# A minibinder on a Roadblock/LAMTOR2 domain, worked step by step

The target is a Roadblock/LAMTOR2 domain-containing protein from Pinguiochrysidaceae. The binder is an 84-residue minibinder. Structures and binding effects alike are computed from models, and no experiment has tested them.

Target sequence: MASCCERKSGMVPDAKDLLREKLAQIGSIFPGYSVACILDCGGEVIVHTGTKDIDGDLPSAISSLQLAAGQFASHLSQTDCPAIHVSGDKVMFSCYELDANLLAVYSDTTVDTFDMVAKDEEVRTKLLVELRLMLQNLHRVP

Starting binder sequence: RIDLYIPLKNNEDYQYVRITAETEDGRIKYKASRYKYEDGEYEEYEEYEGDEEEYEFEDEDELELFIELLAELFEDLRDYGIKL

Structure prediction before any mutation:
Amino acid sequence: MASCCERKSGMVPDAKDLLREKLAQIGSIFPGYSVACILDCGGEVIVHTGTKDIDGDLPSAISSLQLAAGQFASHLSQTDCPAIHVSGDKVMFSCYELDANLLAVYSDTTVDTFDMVAKDEEVRTKLLVELRLMLQNLHRVP
Amino acid sequence: RIDLYIPLKNNEDYQYVRITAETEDGRIKYKASRYKYEDGEYEEYEEYEGDEEEYEFEDEDELELFIELLAELFEDLRDYGIKL
């Protein structure tokens, strides 16, 4: 079940640069974004970009929350729980499941999360498919 | 106050669940709503309410466990500026 935990840790530098460019593109569609990052199955940051760094235990907490949401969706007899969006008083984040990885985007803003979820679905879907394909190619063995 | 949105997708429809947690008079109150997408808009069609001591859902044992897990995770998220 935890096959994603067998993951590589040494991504080549050129691959990280490509991912950072894509992350910046994705982050720019989130109002007030400050960090976009990719996590592995254990919640460790593989790569990130933006105006802030990722601190401490936050990536691990986000990974656990995504897992809990998946379990909750299973109880609702749903077949897919591709994302979570969390907003508080001063910050918000979105987390998307990409096979063995997670994408997390943080924003320093209090925008209406419902509008964000509803408005950007089509753009997010296209960009996420592209990111998923990039990650699949980077995980391939020659 | 913390809002958690969980988009769900099945063979027929886009839906999402919204879980709101906030502090009122020193207690944590939870509200869970289900929405579906129709004609370009999301419409609420199912709503549940409760608090940390009194909530009622059809499948209580498993939903209660999920809420307890969320409460623990929300404590961690508060340290990063996401507040109840």

The site on the target combines a helix face (L65, A68, F72, H75, L76), an exposed strand edge (A83 to S87) and a second nonpolar patch (F114, V117, A118). Binder strand 1 runs along that edge, with D3 and Y5 pairing backbone to backbone with target S87 and H85. Binder helix 1 lies over the target's helices, and Y16 and Y42 reach F114. Each step starts from the baseline, the best design so far, and its replacements are kept only if binding is predicted to improve.

1. Would E62V + Y80D likely compromise the hold of the binder on the target?
Result: Unlikely; the predicted hold stays about the same, and the baseline is kept. Both residues are on helix 1. E62 rests against target H75, and V62 meets F72 as well. Y80 covers D55, D57 and L58, whereas D80 only grazes G56 and L58. The contact gained at 62 may offset what is lost at 80, but the pair cannot be separated.

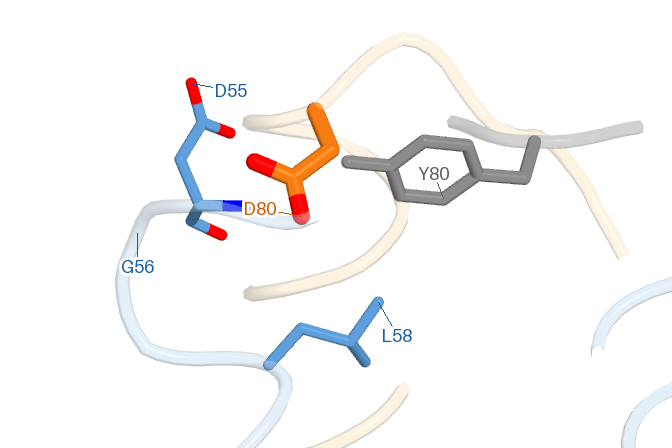
Close-up of Y80D, with the old binder laid onto the new pose: old side chain gray, new one orange, target residues D55, G56 and L58 blue. The close-ups each come from a single predicted structure, whose polar contacts are dashed; the text counts only contacts that most of the models share.

2. I'd welcome your opinion on whether R1Y + K9H pushes the affinity of the binder up or down.
Result: Neither direction, by prediction; the baseline stays. Both residues are in loops, with only light contacts before. Y1 now lies against target D89, and H9 forms a hydrogen bond with E121. Elsewhere, binder L4 gains V86 while Y5 loses its side-chain contact with H85. These small gains and losses may simply cancel.

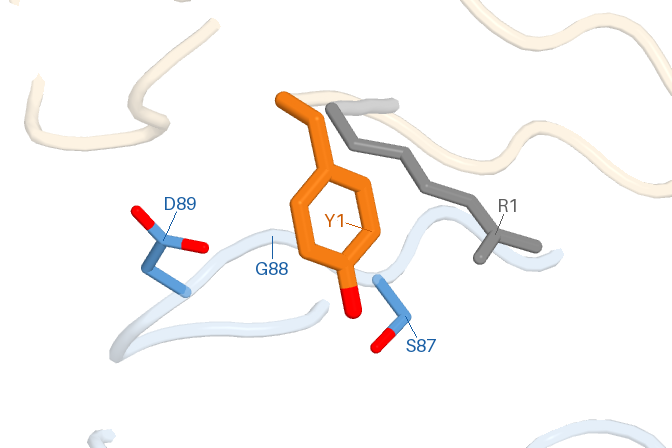
Close-up of R1Y with target residues S87, G88 and D89.

3. Which direction does the affinity for the target move with K9Q + L70V?
Result: Nowhere, according to the model; the baseline stays. K9 brushes target Q78 and T79. Q9 gains a hydrogen bond to Q78, but through its backbone, not its new side chain. On helix 1, V70 keeps the faint contact with L65 that L70 had. With so little altered, a flat outcome is unsurprising.

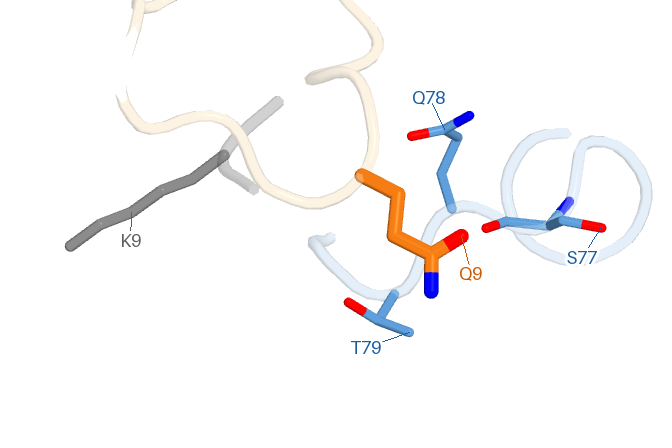
Close-up of K9Q, with the old binder laid onto the new pose, and target residues S77, Q78 and T79.

4. Is I2M + D3E a gain-of-affinity substitution?
Result: Yes, affinity is predicted to improve, and both replacements join the baseline. They sit on strand 1. I2 only skims target V86 and S87, while M2 settles against V86; methionine's flexible, nonpolar side chain probably suits that valine. E3 keeps the backbone pairing with S87. The pose also shifts, giving R1 a backbone hydrogen bond to D89 and I6 a contact with P82, so the credit stays shared.

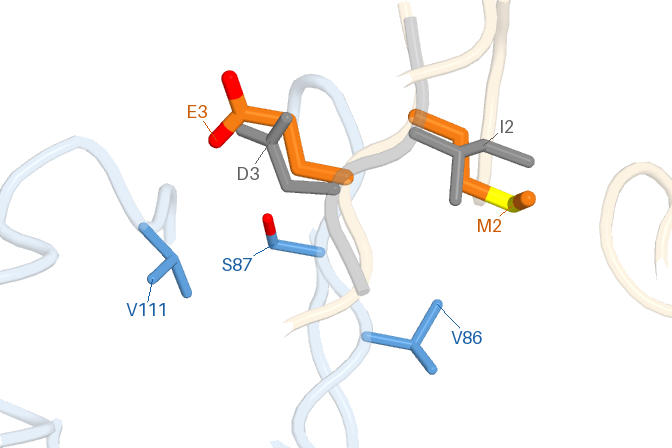
Close-up of D3E and I2M with target residues V86, S87 and V111.

5. Would K9R + L73P likely compromise the hold of the binder on the target?
Result: Unlikely; the hold is expected to tighten, and both replacements are carried forward. R9 now lies against target P82, which K9 did not reach. On helix 1, P73 still contacts L65, as L73 did. The pose moves again: E3 adds a hydrogen bond to S87, Y35 reaches F114 and L65 reaches H75, while I6 loses P82 and P7 loses H85. Proline usually disfavors helices, and the contacts do not show why it is accepted here.

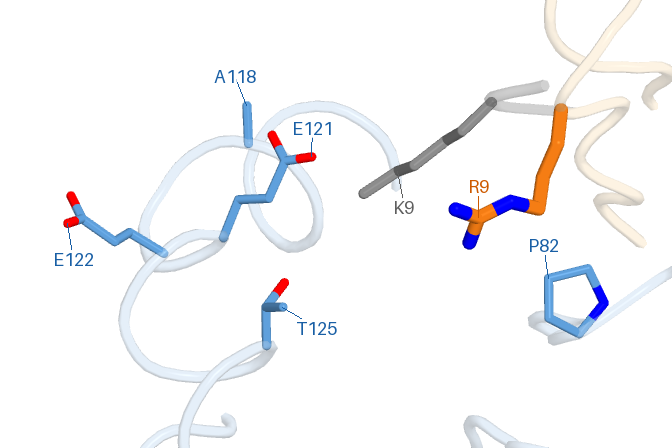
Close-up of K9R with target residues P82, A118, E121, E122 and T125.

6. I'd welcome your opinion on whether L69F + P73I pushes the affinity of the binder up or down.
Result: Down, and by a large predicted margin; the baseline stays. Both residues are on helix 1, where L69 touches target Q71 and F72 and P73 touches L65. With the replacements, the model cannot place the binder confidently, so there are no new contacts to interpret. Phenylalanine's extra bulk at 69 may be hard to fit, but P73I could equally be responsible.

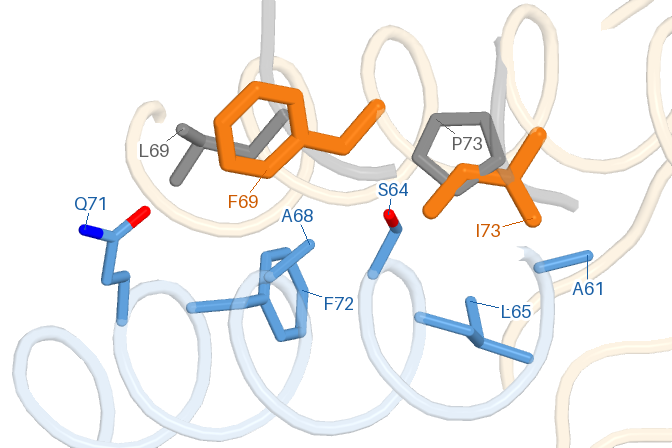
Close-up of L69F and P73I, with the variant laid onto the earlier design's pose, and target residues A61, S64, L65, A68, Q71 and F72.

7. Which direction does the affinity for the target move with R1W + P73N?
Result: Sharply downward, by prediction; the baseline stays. W1 gains a contact with target G88, but N73 trades L65 for A61. The pose shifts, costing the E3 hydrogen bond to S87, Y35's contact with F114 and L65's with H75. F57 gains F72 and F66 gains A68, yet binder D76 now sits near target D57, and repulsion between the two negative charges may contribute.

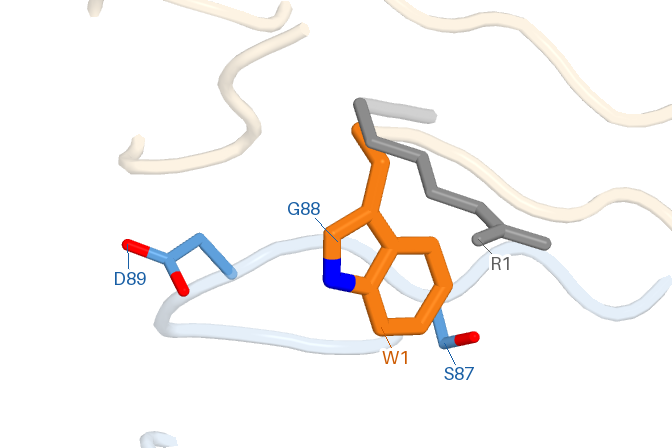
Close-up of R1W with target residues S87, G88 and D89.

8. Is L65Q + Y80L a gain-of-affinity substitution?
Result: No, it is predicted to reduce affinity greatly; the baseline stays. L65, mid-helix, lies against target F72 and H75. Q65 forms a hydrogen bond with H75 but gives up F72, a nonpolar neighbor that a polar side chain probably serves poorly. L80 still covers L58 and adds D57. Binder L63 and F66 both gain F72, while the E3 hydrogen bond to S87, Y5's packing on H85 and L70's contact with A69 disappear.

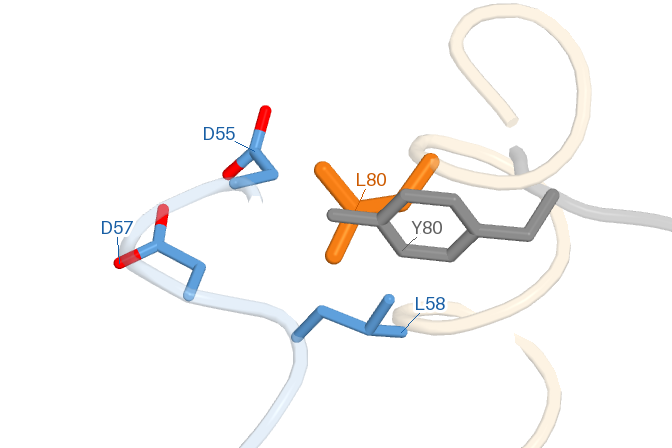
Close-up of Y80L with target residues D55, D57 and L58.

9. Would Y42K + I82T likely compromise the hold of the binder on the target?
Result: Yes, the model expects it to be severely compromised; the baseline stays. Y42, on strand 4, lies against target F114, while I82, in the final loop, has no lasting contact. The changed binder cannot be placed with confidence. Lysine brings a charge where an aromatic ring met F114, which may matter, though I82T is not ruled out.

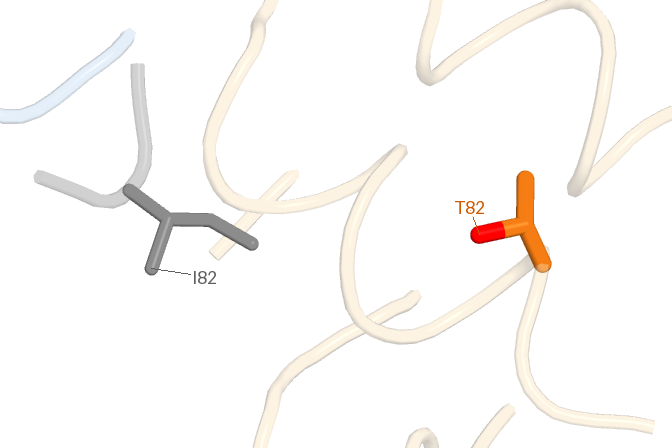
Close-up of I82T, with the variant laid onto the earlier design's pose; no target residue is close enough to be drawn.

10. I'd welcome your opinion on whether P7K + E62D pushes the affinity of the binder up or down.
Result: Up, by prediction, and both replacements enter the baseline. On strand 1, P7 touches target A83. K7 touches A83 and P82 and also pairs backbone to backbone with A83, a role for which proline is poorly suited. D62 keeps E62's contact with L76. Nearby, R9 gains backbone hydrogen bonds to T79 and D80, and L8 exchanges L76 for T79. The strand pairing is the likelier source of the gain, but the two replacements were not tested apart.

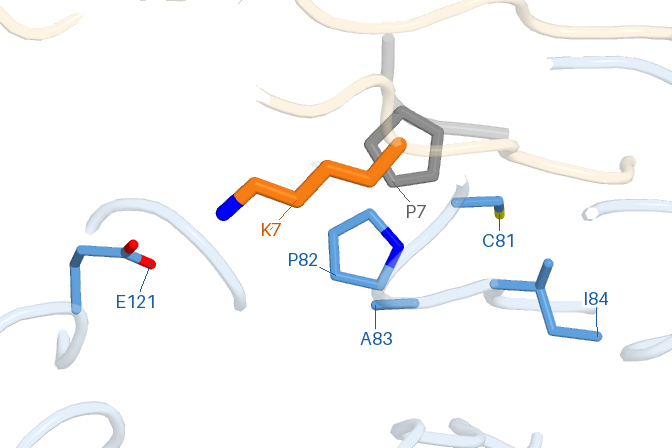
Close-up of P7K with target residues C81, P82, A83, I84 and E121.

11. Which direction does the affinity for the target move with L8M + L65Q?
Result: Downward, in the model's estimate; the baseline stays. L8 meets target A73 and T79; M8 keeps A73, loses T79 and adds L76 and Q78. Q65 again bonds with H75 but abandons F72 and L76. K7 also loses P82, and L69 loses Q71. New contacts from I6 to I84 and N10 to Q78 evidently do not compensate. Lost nonpolar contact at 65 is a plausible cause.

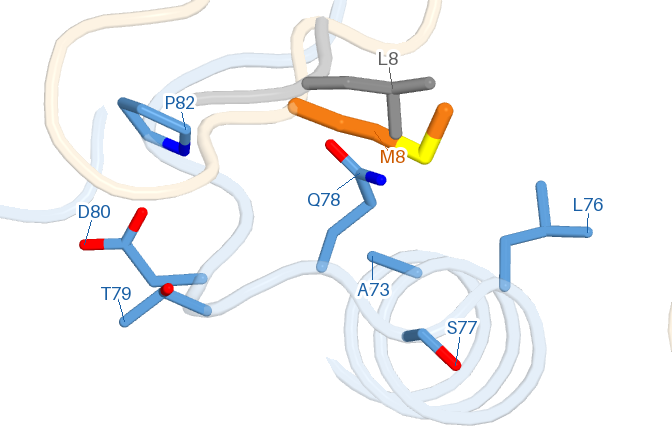
Close-up of L8M with target residues A73, L76, S77, Q78, T79, D80 and P82.

12. Is T20I + F66G a gain-of-affinity substitution?
Result: No, affinity is predicted to fall steeply; the baseline stays. Position 20, on strand 2, has no lasting target contact before or after. F66, on helix 1, only grazes target F72, and so does G66. Elsewhere L65 loses F72, while I6 gains I84. The direct contacts do not explain so large a drop; losing phenylalanine's bulk may unsettle the helix itself.

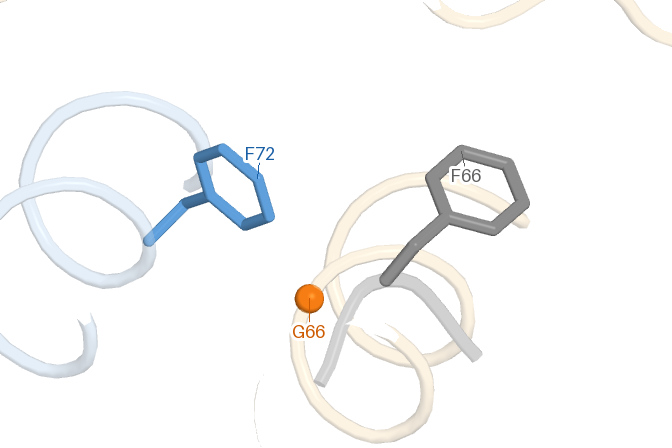
Close-up of F66G with target residue F72.

13. Would Y16L + F66L likely compromise the hold of the binder on the target?
Result: Yes, with a large predicted loss; the baseline stays. Locally, contacts grow: L16 keeps target F114 and adds V117, and L66 rests more firmly on F72. On strand 1, however, I6 loses F72, and K7 leaves P82 and A83, its side chain bonding instead to the backbone of V117 and K119. That disturbance may outweigh the local gains, though neither replacement can be singled out.

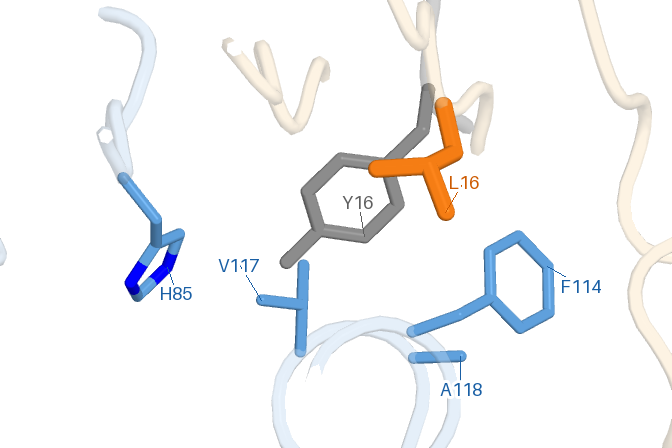
Close-up of Y16L with target residues H85, F114, V117 and A118.

14. I'd welcome your opinion on whether L8M + E56H pushes the affinity of the binder up or down.
Result: Down, and far down, by prediction; the baseline stays. M8 again exchanges target T79 for L76 and Q78 while keeping A73. Position 56, in a loop, has no lasting target contact with either residue. The only other loss is Y80's contact with A61. These contacts do not account for the size of the fall.

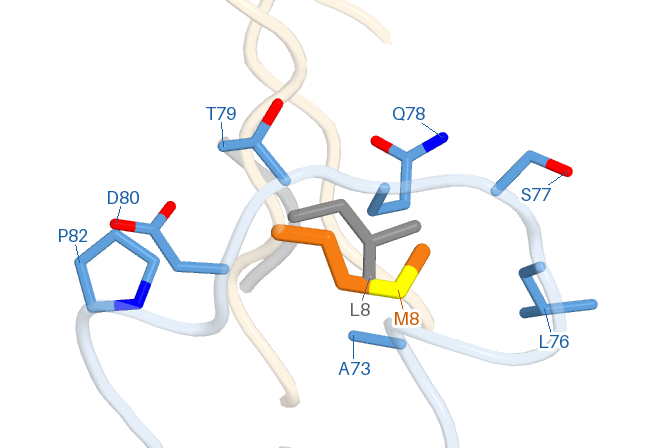
Close-up of L8M with target residues A73, L76, S77, Q78, T79, D80 and P82.

15. Which direction does the affinity for the target move with Y5F + F74V?
Result: Downward, by prediction; the baseline stays. F5 keeps Y5's backbone pairing with target H85 and its contacts with H85, T113 and F114, and adds V117. On helix 1, V74 keeps a faint touch on L65 but loses V86. Farther off, Y16 loses F114, L77 loses V86 and Y80 loses A61. E3 gains a hydrogen bond to T113 but comes near D112, another negative charge. The scattered losses of nonpolar contact may explain the decline.

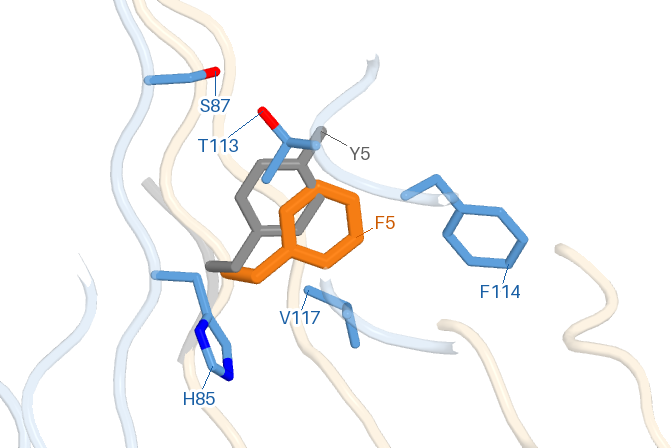
Close-up of Y5F with target residues H85, S87, T113, F114 and V117.

16. Is L65Q + Y80M a gain-of-affinity substitution?
Result: No, it is predicted to reduce affinity; the baseline stays. Q65 now merely grazes target H75, without F72 or L76. Y80 covers D55, D57, L58 and A61, and its side chain bonds to the backbone of D57. M80 keeps only D57 and L58, and its side chain lacks the hydroxyl that tyrosine offers for such a bond. L69 also loses Q71, L77 loses V86, and R9 loses its backbone bond to T79.

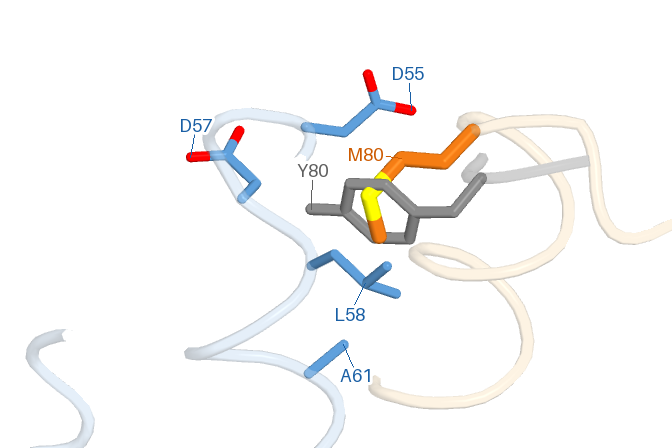
Close-up of Y80M with target residues D55, D57, L58 and A61.

17. Would Y5W + K7Q likely compromise the hold of the binder on the target?
Result: Unlikely; the predicted hold stays about the same, and the baseline is kept. W5 retains every contact of Y5 and adds target V117. Q7 retains K7's contacts with P82 and A83 and the backbone pairing. L8 gains F72, while R9 loses its backbone bond to T79 and Y16 loses F114. Both new side chains seem able to do the old ones' work.

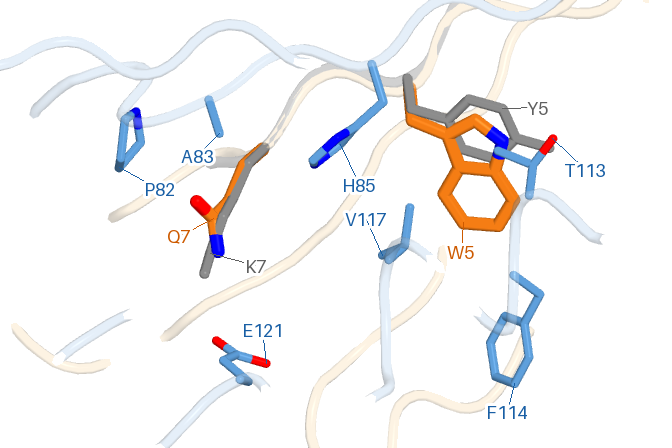
Close-up of Y5W and K7Q with target residues P82, A83, H85, T113, F114, V117 and E121.

The best design is therefore the baseline from step 10, carrying I2M, D3E, K9R, L73P, P7K and E62D. It is predicted to bind far better than the starting design.

Final binder sequence: RMELYIKLRNNEDYQYVRITAETEDGRIKYKASRYKYEDGEYEEYEEYEGDEEEYEFEDEDDLELFIELLAEPFEDLRDYGIKL

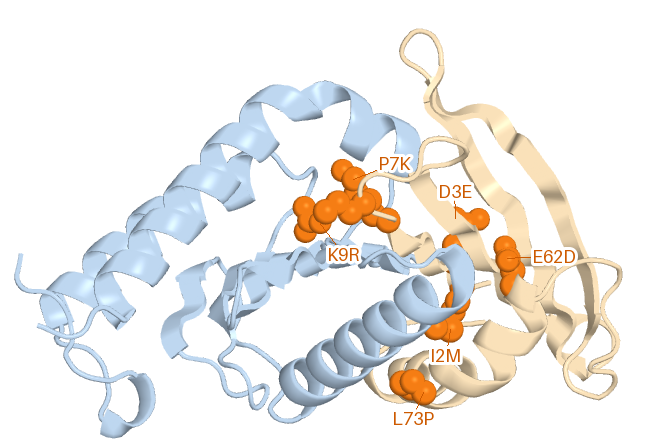
The whole final complex, target pale blue and binder pale orange, with the side chains that differ from the start as orange spheres.

What does this target want from a binder? The predictions favor a first strand that pairs closely with the target's edge: E3 with S87, Y5 with H85, K7 with A83. Position 5 suits a large aromatic; tryptophan holds level, while phenylalanine was tried only alongside F74V. Position 7 accepts lysine or glutamine, both able to pair where proline did not. At 9, arginine fits well, with a modeled salt bridge to target D80.

On the helix, 65 calls for a nonpolar side chain against F72, H75 and L76: glutamine accompanies a predicted loss all three times, though never alone. Leucine at 69 and phenylalanine at 66 look worth keeping, as does leucine at 8, where methionine falls twice. Proline at 73 is favored over the isoleucine and asparagine tried, again with partners present. Tyrosines at 16 and 42 supply aromatic surface for F114. Y80 makes broad contacts, but its importance is unsettled, since aspartate there, paired with E62V, cost nothing in the starting design.

What to avoid, on these predictions, is polar or charged chemistry facing F72 or F114, added negative charge near D57 or D112, and judging a replacement by its own contacts alone, since several large predicted losses leave those nearly intact.